# Designing a minibinder for thioredoxin TrxB1_1

The target is thioredoxin TrxB1_1 from Actinomycetes.

Target sequence: MPTVSLNHDTFESTVTDNSLVLVDFWASYCRPCHAFAPTYERSAQTHPDVVHAKVDTQTEPALAAAAGVRSIPTVMAFRDGVLVITSPVPCPRPSSKT

Starting binder sequence: MNFFEGMSKELLVDFLIFVAQSAMDEDESEEELFRKFMRMMKKNGFSEEEGKKYFKEFLKIIKNQ

Predicted starting complex, target first:
């Protein structure tokens, strides 16, 4: 199942009309978001019963703020319109010097 | 600080789906939750011992708030 882009007009209905929805909050300037995207797309293919949605925080800053997004990439999971869990996506630490 | 920092991106997504699937089903027993969690961990290449360790950390996170 392909991922679907949401905006402020489609977000609530998508989350409410489907039993299980993930939402990836991302932005084009965000390198960790681009690193995560292949994993998210693969999950959409292997979990066709779960809606994999995406929100571009540059075009939807108010939606991201209302959802409580504090960092990107962040994934939120909704069940029957209710937010169940929010998690930032871990990324390699670019300043690590081990 | 949370156990998510050690996860692969693939495990993280599977975990989020797992939590959403489990959190809204009735009062699942801790035993049922454990079995589902261990199945997810095994699918992602973790040993039984690793899975048990992560499950304890997971419970601390969801029960402590």

All structures and binding effects described here are computed, not measured.

## Design 1: K9P and A23F

Problem: Binder K9, in the first helix, rests against target F36 and T39, while binder A23, in the following loop, only grazes target V84. What happens to predicted affinity when K9P and A23F are introduced?

Solution: Predicted affinity rises, and both mutations are carried forward. P9 keeps the lysine's partners, F23 lies against target R79, V82 and V84, and binder A20 gains a backbone hydrogen bond to R79. Both new side chains plausibly suit their largely nonpolar surroundings, but this design cannot divide the credit.

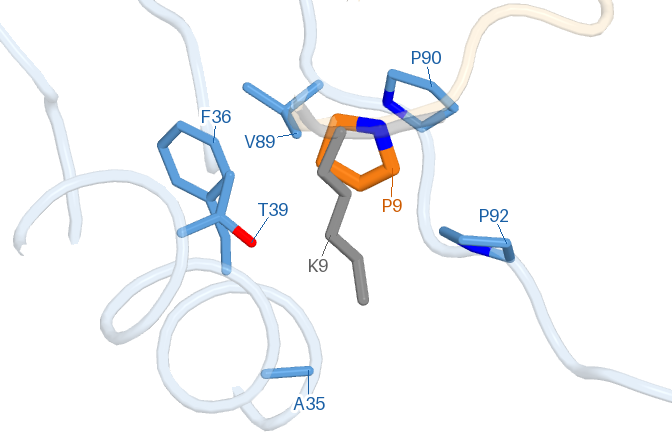
K9P beside target F36, T39, V89 and P90, with the old side chain gray, the new one orange and target residues blue. These views use one predicted model apiece and draw its polar contacts as dashes; the text goes by what most predictions agree on, which may be fewer bonds.

## Design 2: F46V

Problem: Binder F46 sits in a loop and has no consistent contact with the target. What would you expect F46V to do to binding strength, if anything?

Solution: It is predicted to strengthen binding greatly, and it is kept. V46 makes no consistent contact either, though binder L16 now meets target S87. The contacts hardly explain so large a gain, which may arise within the binder's own fold.

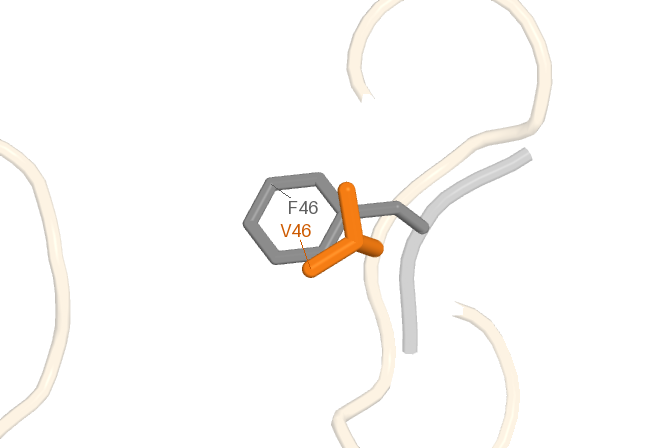
F46V, with no target residue close enough to be drawn.

## Design 3: E10K and A20V

Problem: In the binder's first helix, E10 touches target T39 and forms a salt bridge with R42, and A20 makes a backbone hydrogen bond to target R79. Do E10K and A20V compromise binding relative to the best design so far?

Solution: Yes, predicted binding suffers severely, and both are dropped. The binder can no longer be placed reliably on the target. Lysine may repel R42, and valine may crowd a spot that accommodates alanine; either or both could be responsible.

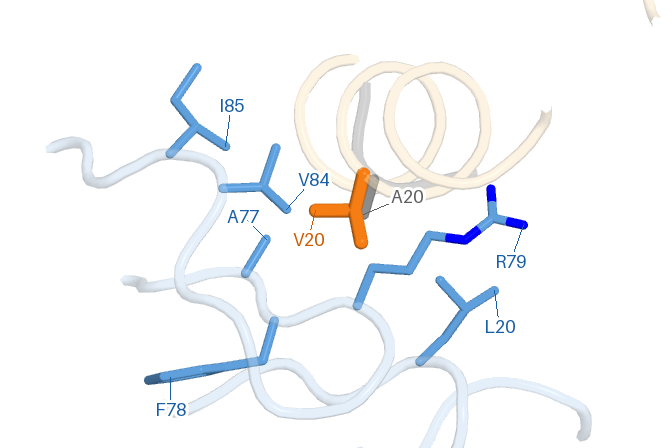
A20V laid onto the earlier design's pose, near target L20, A77, R79, V84 and I85.

## Design 4: L16Y and D25Q

Problem: Binder L16, in the first helix, nestles against target V75, I85 and S87, and binder loop residue D25 brushes target R79. Characterise the effect of L16Y with D25Q on binding.

Solution: Unfavourable: modelled binding suffers, so neither is kept. Y16 adds target A77 and T86 and hydrogen-bonds to the backbone of T86 and S87, while Q25 leans on R79. However, binder L12 loses S87, I61 loses I85, and F23 loses its backbone bond to R79. The bulky tyrosine may displace its neighbours, or removing a negative charge near R79 may be costly.

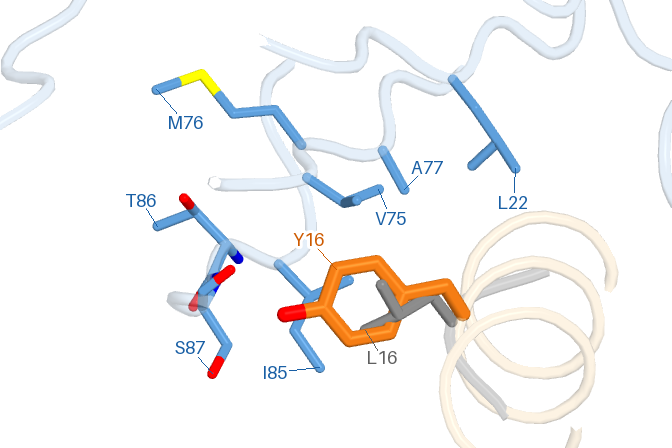
L16Y among target L22, V75, A77, I85, T86 and S87.

## Design 5: I17V

Problem: Binder I17, in the first helix, sits against target L22, H47 and V50. If we swap in the I17V variant, does the binder hold onto the target any differently?

Solution: Yes, its predicted hold weakens, and I17 stays. V17 reaches only H47. Binder P9, L16 and V19 each lose a contact, and new ones, including a hydrogen bond from binder Q21 to target D49, do not compensate. Valine is one carbon smaller and probably underfills this hydrophobic spot.

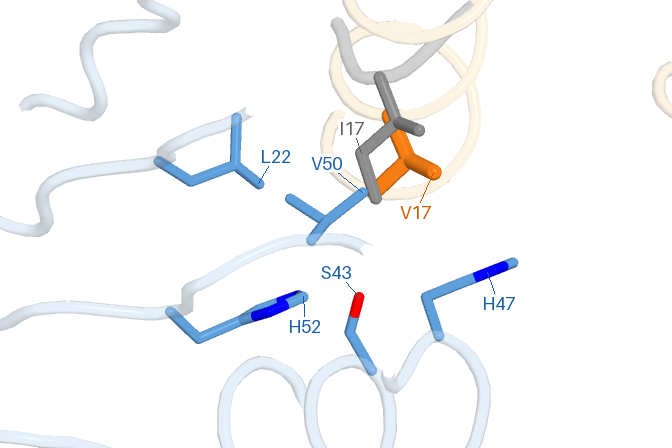
I17V near target L22, S43, H47, V50 and H52.

## Design 6: D14W

Problem: Binder D14, in the first helix, hydrogen-bonds to target H47. What happens to affinity when D14W is introduced?

Solution: Computed affinity falls, and the mutation is discarded. W14 only skims H47, and binder F23 slips off target V82. The large ring apparently finds little to replace the carboxylate's hydrogen bond.

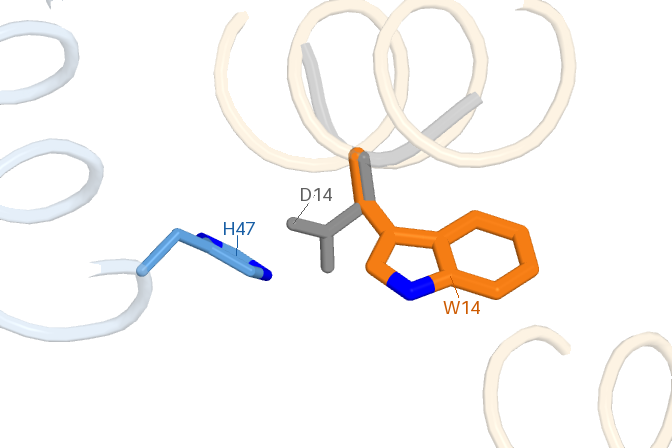
D14W beside target H47.

## Design 7: E10Y and D14L

Problem: Binder E10 touches target T39 and pairs with R42, and one helical turn later D14 bonds to target H47. What would you expect E10Y with D14L to do to binding strength?

Solution: They are predicted to weaken it, so both acidic residues remain. Y10 lies along target T39, R42 and S43, L14 scarcely reaches H47, and binder P9 loses T39. Broader surface contact seems a poor exchange for a salt bridge and a hydrogen bond, though each mutation's share is unknown.

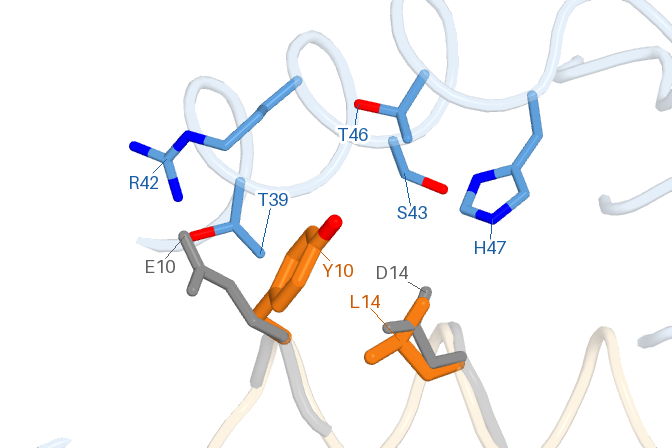
E10Y and D14L near target T39, R42, S43, T46 and H47.

## Design 8: F23H

Problem: Binder loop residue F23 covers target R79, V82 and V84 and makes a backbone hydrogen bond to R79. Does F23H compromise binding relative to the best design so far?

Solution: No, it roughly matches it in the prediction, and F23 is retained. H23 rests against R79 and hydrogen-bonds to it, but leaves both valines. Those valine contacts may be dispensable as long as a ring still engages R79.

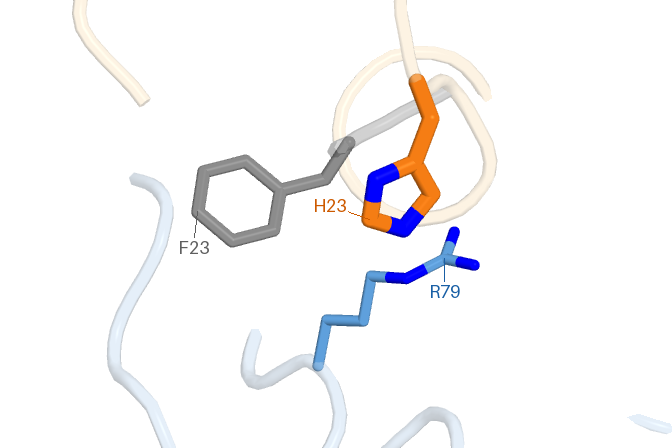
F23H beside target R79, with the old binder laid onto the new pose.

## Design 9: E5T

Problem: Binder E5, in the N-terminal loop, lightly touches target P90. Characterise the effect of E5T on binding.

Solution: Neutral: predicted binding is essentially unaltered, and E5 stays. T5 makes the same faint contact, which suggests that the charge at this peripheral position contributes little.

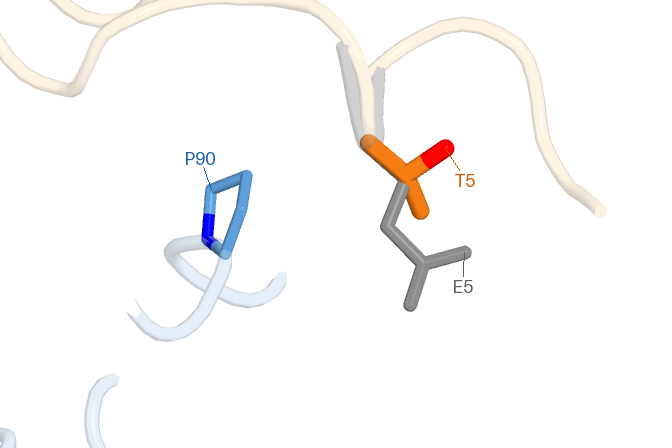
E5T beside target P90.

## Design 10: F4L

Problem: Binder F4, in the same loop, presses against target S87. If we swap in the F4L variant, does the binder hold on any differently?

Solution: Yes, it is predicted to hold on better, and this becomes the best design so far. L4 only grazes target I85, S87 and P90, and binder I61 eases away from I85. The lighter contacts do not explain the gain; perhaps leucine lets the loop settle more comfortably.

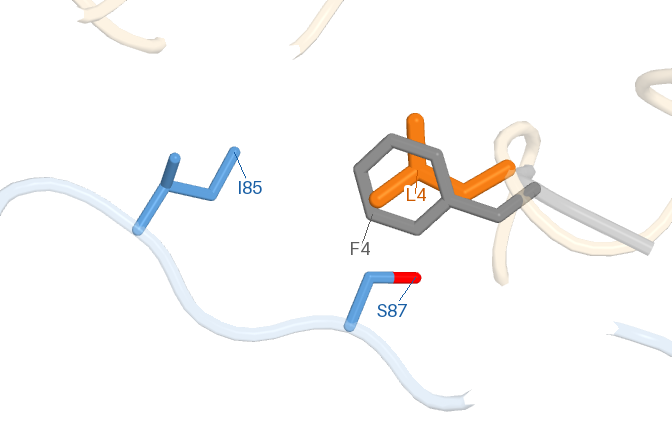
F4L near target I85 and S87.

## Design 11: P9K

Problem: Binder P9 now sits against target F36 and V89. What happens to affinity when P9K restores the starting residue?

Solution: Predicted affinity falls sharply, and P9 stays. No reliable bound arrangement emerges. A charged side chain probably suits this nonpolar patch poorly, although the starting binder does dock with K9, so the size of the penalty may depend on the other mutations.

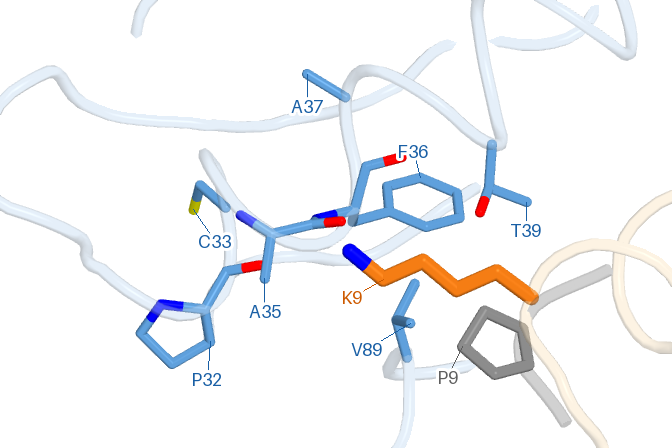
P9K laid onto the earlier design's pose, near target A35, F36, T39 and V89.

## Design 12: L12Y and F23W

Problem: Binder L12, in the first helix, contacts target S87 and V89, while F23 covers target R79, V82 and V84 and makes its backbone bond to R79. What would you expect L12Y with F23W to do to binding strength?

Solution: Next to nothing, according to the prediction, and neither is adopted. Y12 adds target F36, V75, P88 and P90 and hydrogen-bonds to the backbone of V75 and S87. W23 keeps R79 and V84 but gives up V82, while binder P9 loses V89 and I17 loses V50. The gains and losses may cancel.

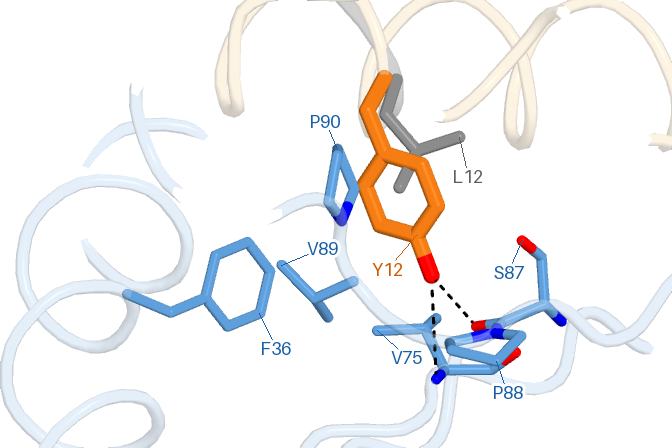
L12Y among target F36, V75, S87, P88, V89 and P90.

## Design 13: L4F and I61M

Problem: Binder L4 brushes target I85, S87 and P90, and I61, in the binder's third helix, just reaches I85. Do L4F and I61M compromise binding relative to the best design so far?

Solution: Yes, modelled binding is far worse, and both are rejected. F4 presses on I85 and S87 and M61 stays marginal, while binder P9 loses target V89 and L12 loses S87. The ring may nudge the first helix out of place. That agrees with design 10, though methionine may add to the damage.

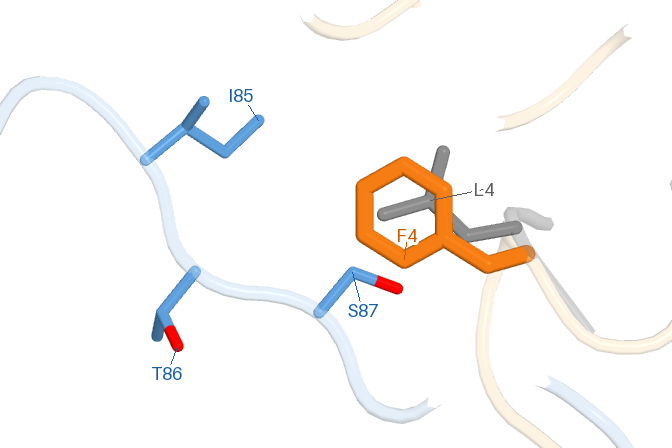
L4F near target I85, T86 and S87.

## Design 14: P9V

Problem: Binder P9, near the start of the first helix, contacts target F36 and V89. Characterise the effect of P9V on binding.

Solution: Neutral: computed binding barely moves, so P9 is retained. V9 keeps both partners and adds target T39 and P90. Nonpolar character seems to matter more here than proline's rigid ring.

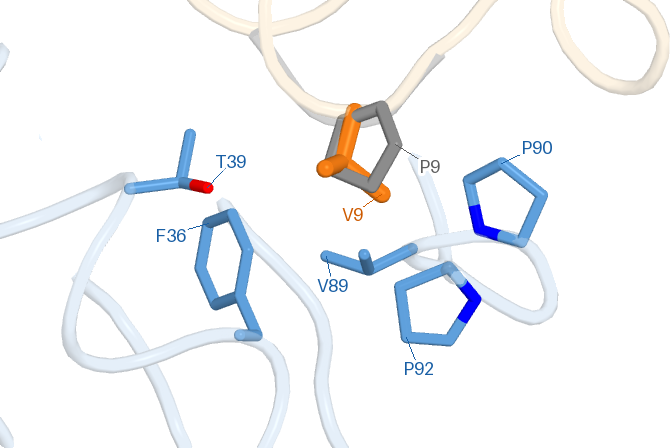
P9V near target F36, T39, V89, P90 and P92.

## Design 15: E5V

Problem: Binder loop residue E5 has only a glancing contact with target P90. If we swap in the E5V variant, does the binder hold on any differently?

Solution: Not really; the predicted hold is about the same, and E5 stays. V5 skims target P90 and R93. Like threonine, it probably buries too little surface to matter.

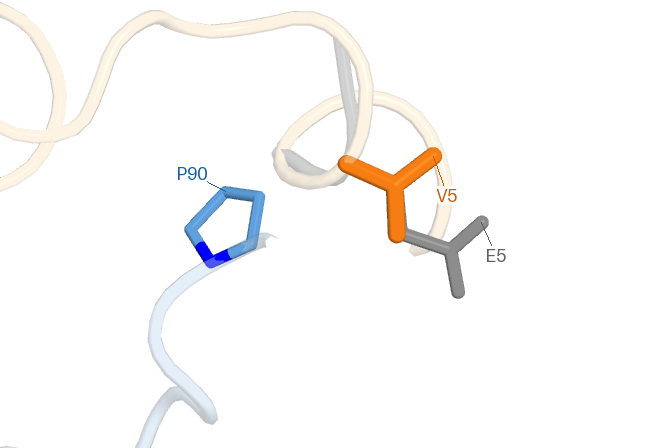
E5V beside target P90.

## Design 16: P9L

Problem: Binder P9 rests on the patch formed by target F36 and V89. What happens to affinity when P9L is introduced?

Solution: Predicted affinity holds steady, and P9 remains. L9 keeps F36 and trades V89 for T39, while binder L12 loses target S87 and A20 loses its backbone bond to R79. The patch appears to accept nonpolar side chains of several shapes.

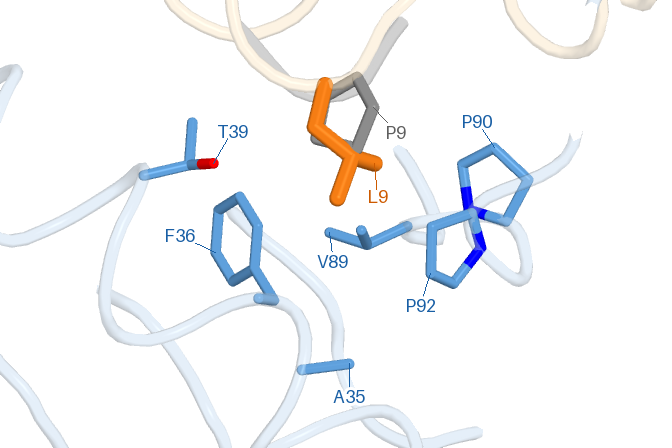
P9L near target F36, T39, V89 and P90.

## Design 17: E10S and I17N

Problem: Binder E10 touches target T39 and pairs with R42, and binder I17 sits against target L22, H47 and V50. What would you expect E10S with I17N to do to binding strength?

Solution: They are predicted to weaken it greatly, and both are dropped. S10 just reaches T39, and N17 hydrogen-bonds to target S43 but keeps only H47 of its former partners. Binder L4 and Q21 gain contacts, yet A20 and Q21 lose their backbone bonds to target R79, and F23 leaves V82. Losing both a salt bridge and a hydrophobic anchor probably shifts the helix.

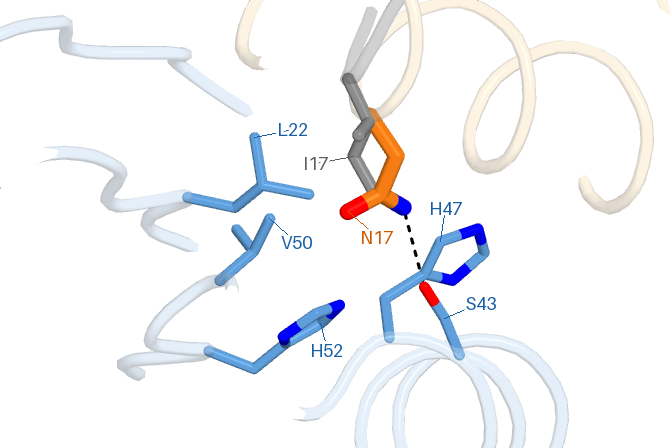
I17N near target L22, S43, H47, V50 and H52.

## Design 18: D14E

Problem: Binder D14 offers its carboxylate to target H47 in a hydrogen bond. Does D14E compromise binding relative to the best design so far?

Solution: No, predicted binding is comparable, and D14 stays. E14 keeps the bond and also leans on H47, though binder I17 loses target V50. Set beside the tryptophan result, this suggests that the hydrogen-bonding group matters more than its exact reach.

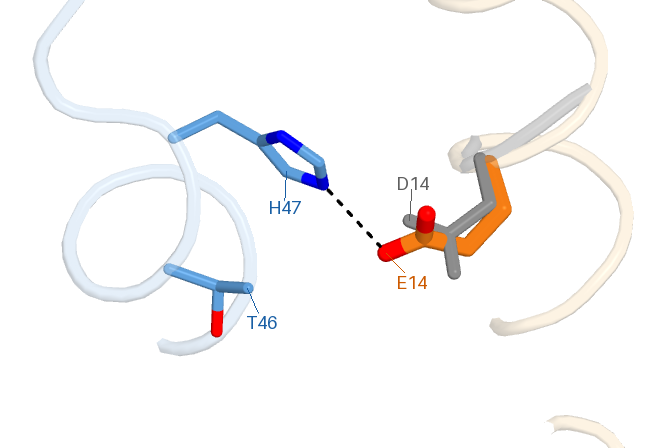
D14E near target T46 and H47.

## Design 19: E10R

Problem: Binder E10 lies against target T39 and forms a salt bridge with R42. Characterise the effect of E10R on binding.

Solution: Unfavourable: predicted binding suffers badly, and E10 is kept. The binder has no dependable position on the target. Arginine cannot make the salt bridge and probably repels R42. This single mutation supports the pattern of designs 3, 7 and 17, which all remove the glutamate and fare worse.

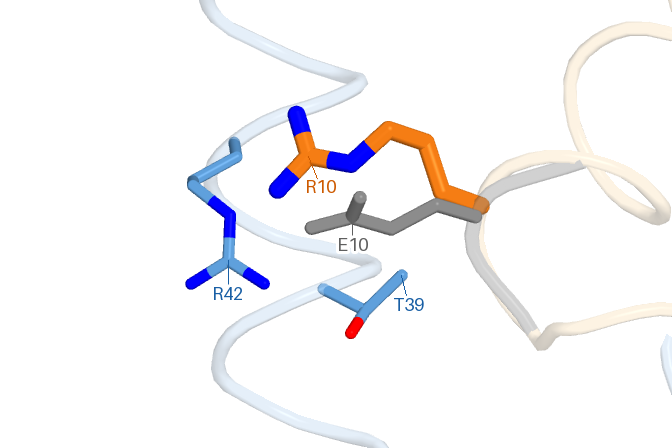
E10R laid onto the earlier design's pose, near target T39 and R42.

## The best design overall

Design 10 is the best overall, carrying F4L, K9P, A23F and F46V. It is predicted to bind far better than the starting binder, and its interface is modelled with confidence.

Final binder sequence: MNFLEGMSPELLVDFLIFVAQSFMDEDESEEELFRKFMRMMKKNGVSEEEGKKYFKEFLKIIKNQ

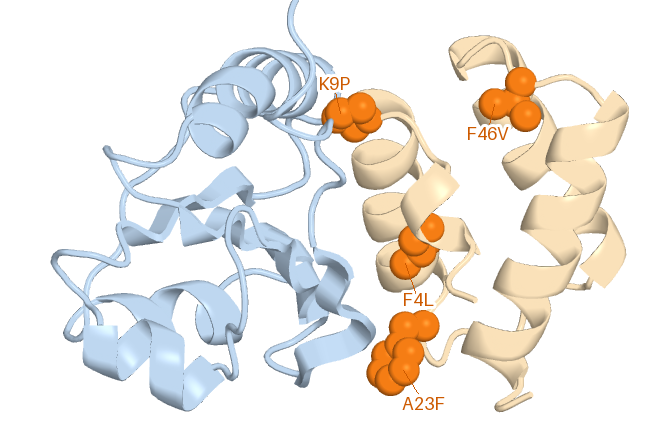
The final complex, with the target pale blue, the binder pale orange and the side chains that differ from the start as orange spheres.

## What this target wants from a binder

The predictions favour a helix that lays nonpolar side chains along the target's hydrophobic surface. Binder position 9 takes proline, valine or leucine against target F36, and isoleucine at 17 fills the spot by target L22, H47 and V50. Binder L12, V13, L16 and V19 complete this face, meeting target F36, V75, I85, S87 and V89.

Two acidic residues are favoured alongside it: glutamate at binder position 10 for target R42, and aspartate or glutamate at 14 for target H47. Binder residues 20, 21 and 23 hold target R79 through backbone hydrogen bonds, with phenylalanine or histidine serving about equally at 23. Leucine at 4 and valine at 46 are preferred to phenylalanine despite little or no direct contact, while position 5 is tolerant.

The predictions argue against positive charge at binder positions 9 and 10, tryptophan at 14 and a smaller side chain at 17. Tyrosine at 12 or 16 adds contacts, but neither design containing it improves, so added bulk is best judged by what it displaces as well as what it touches.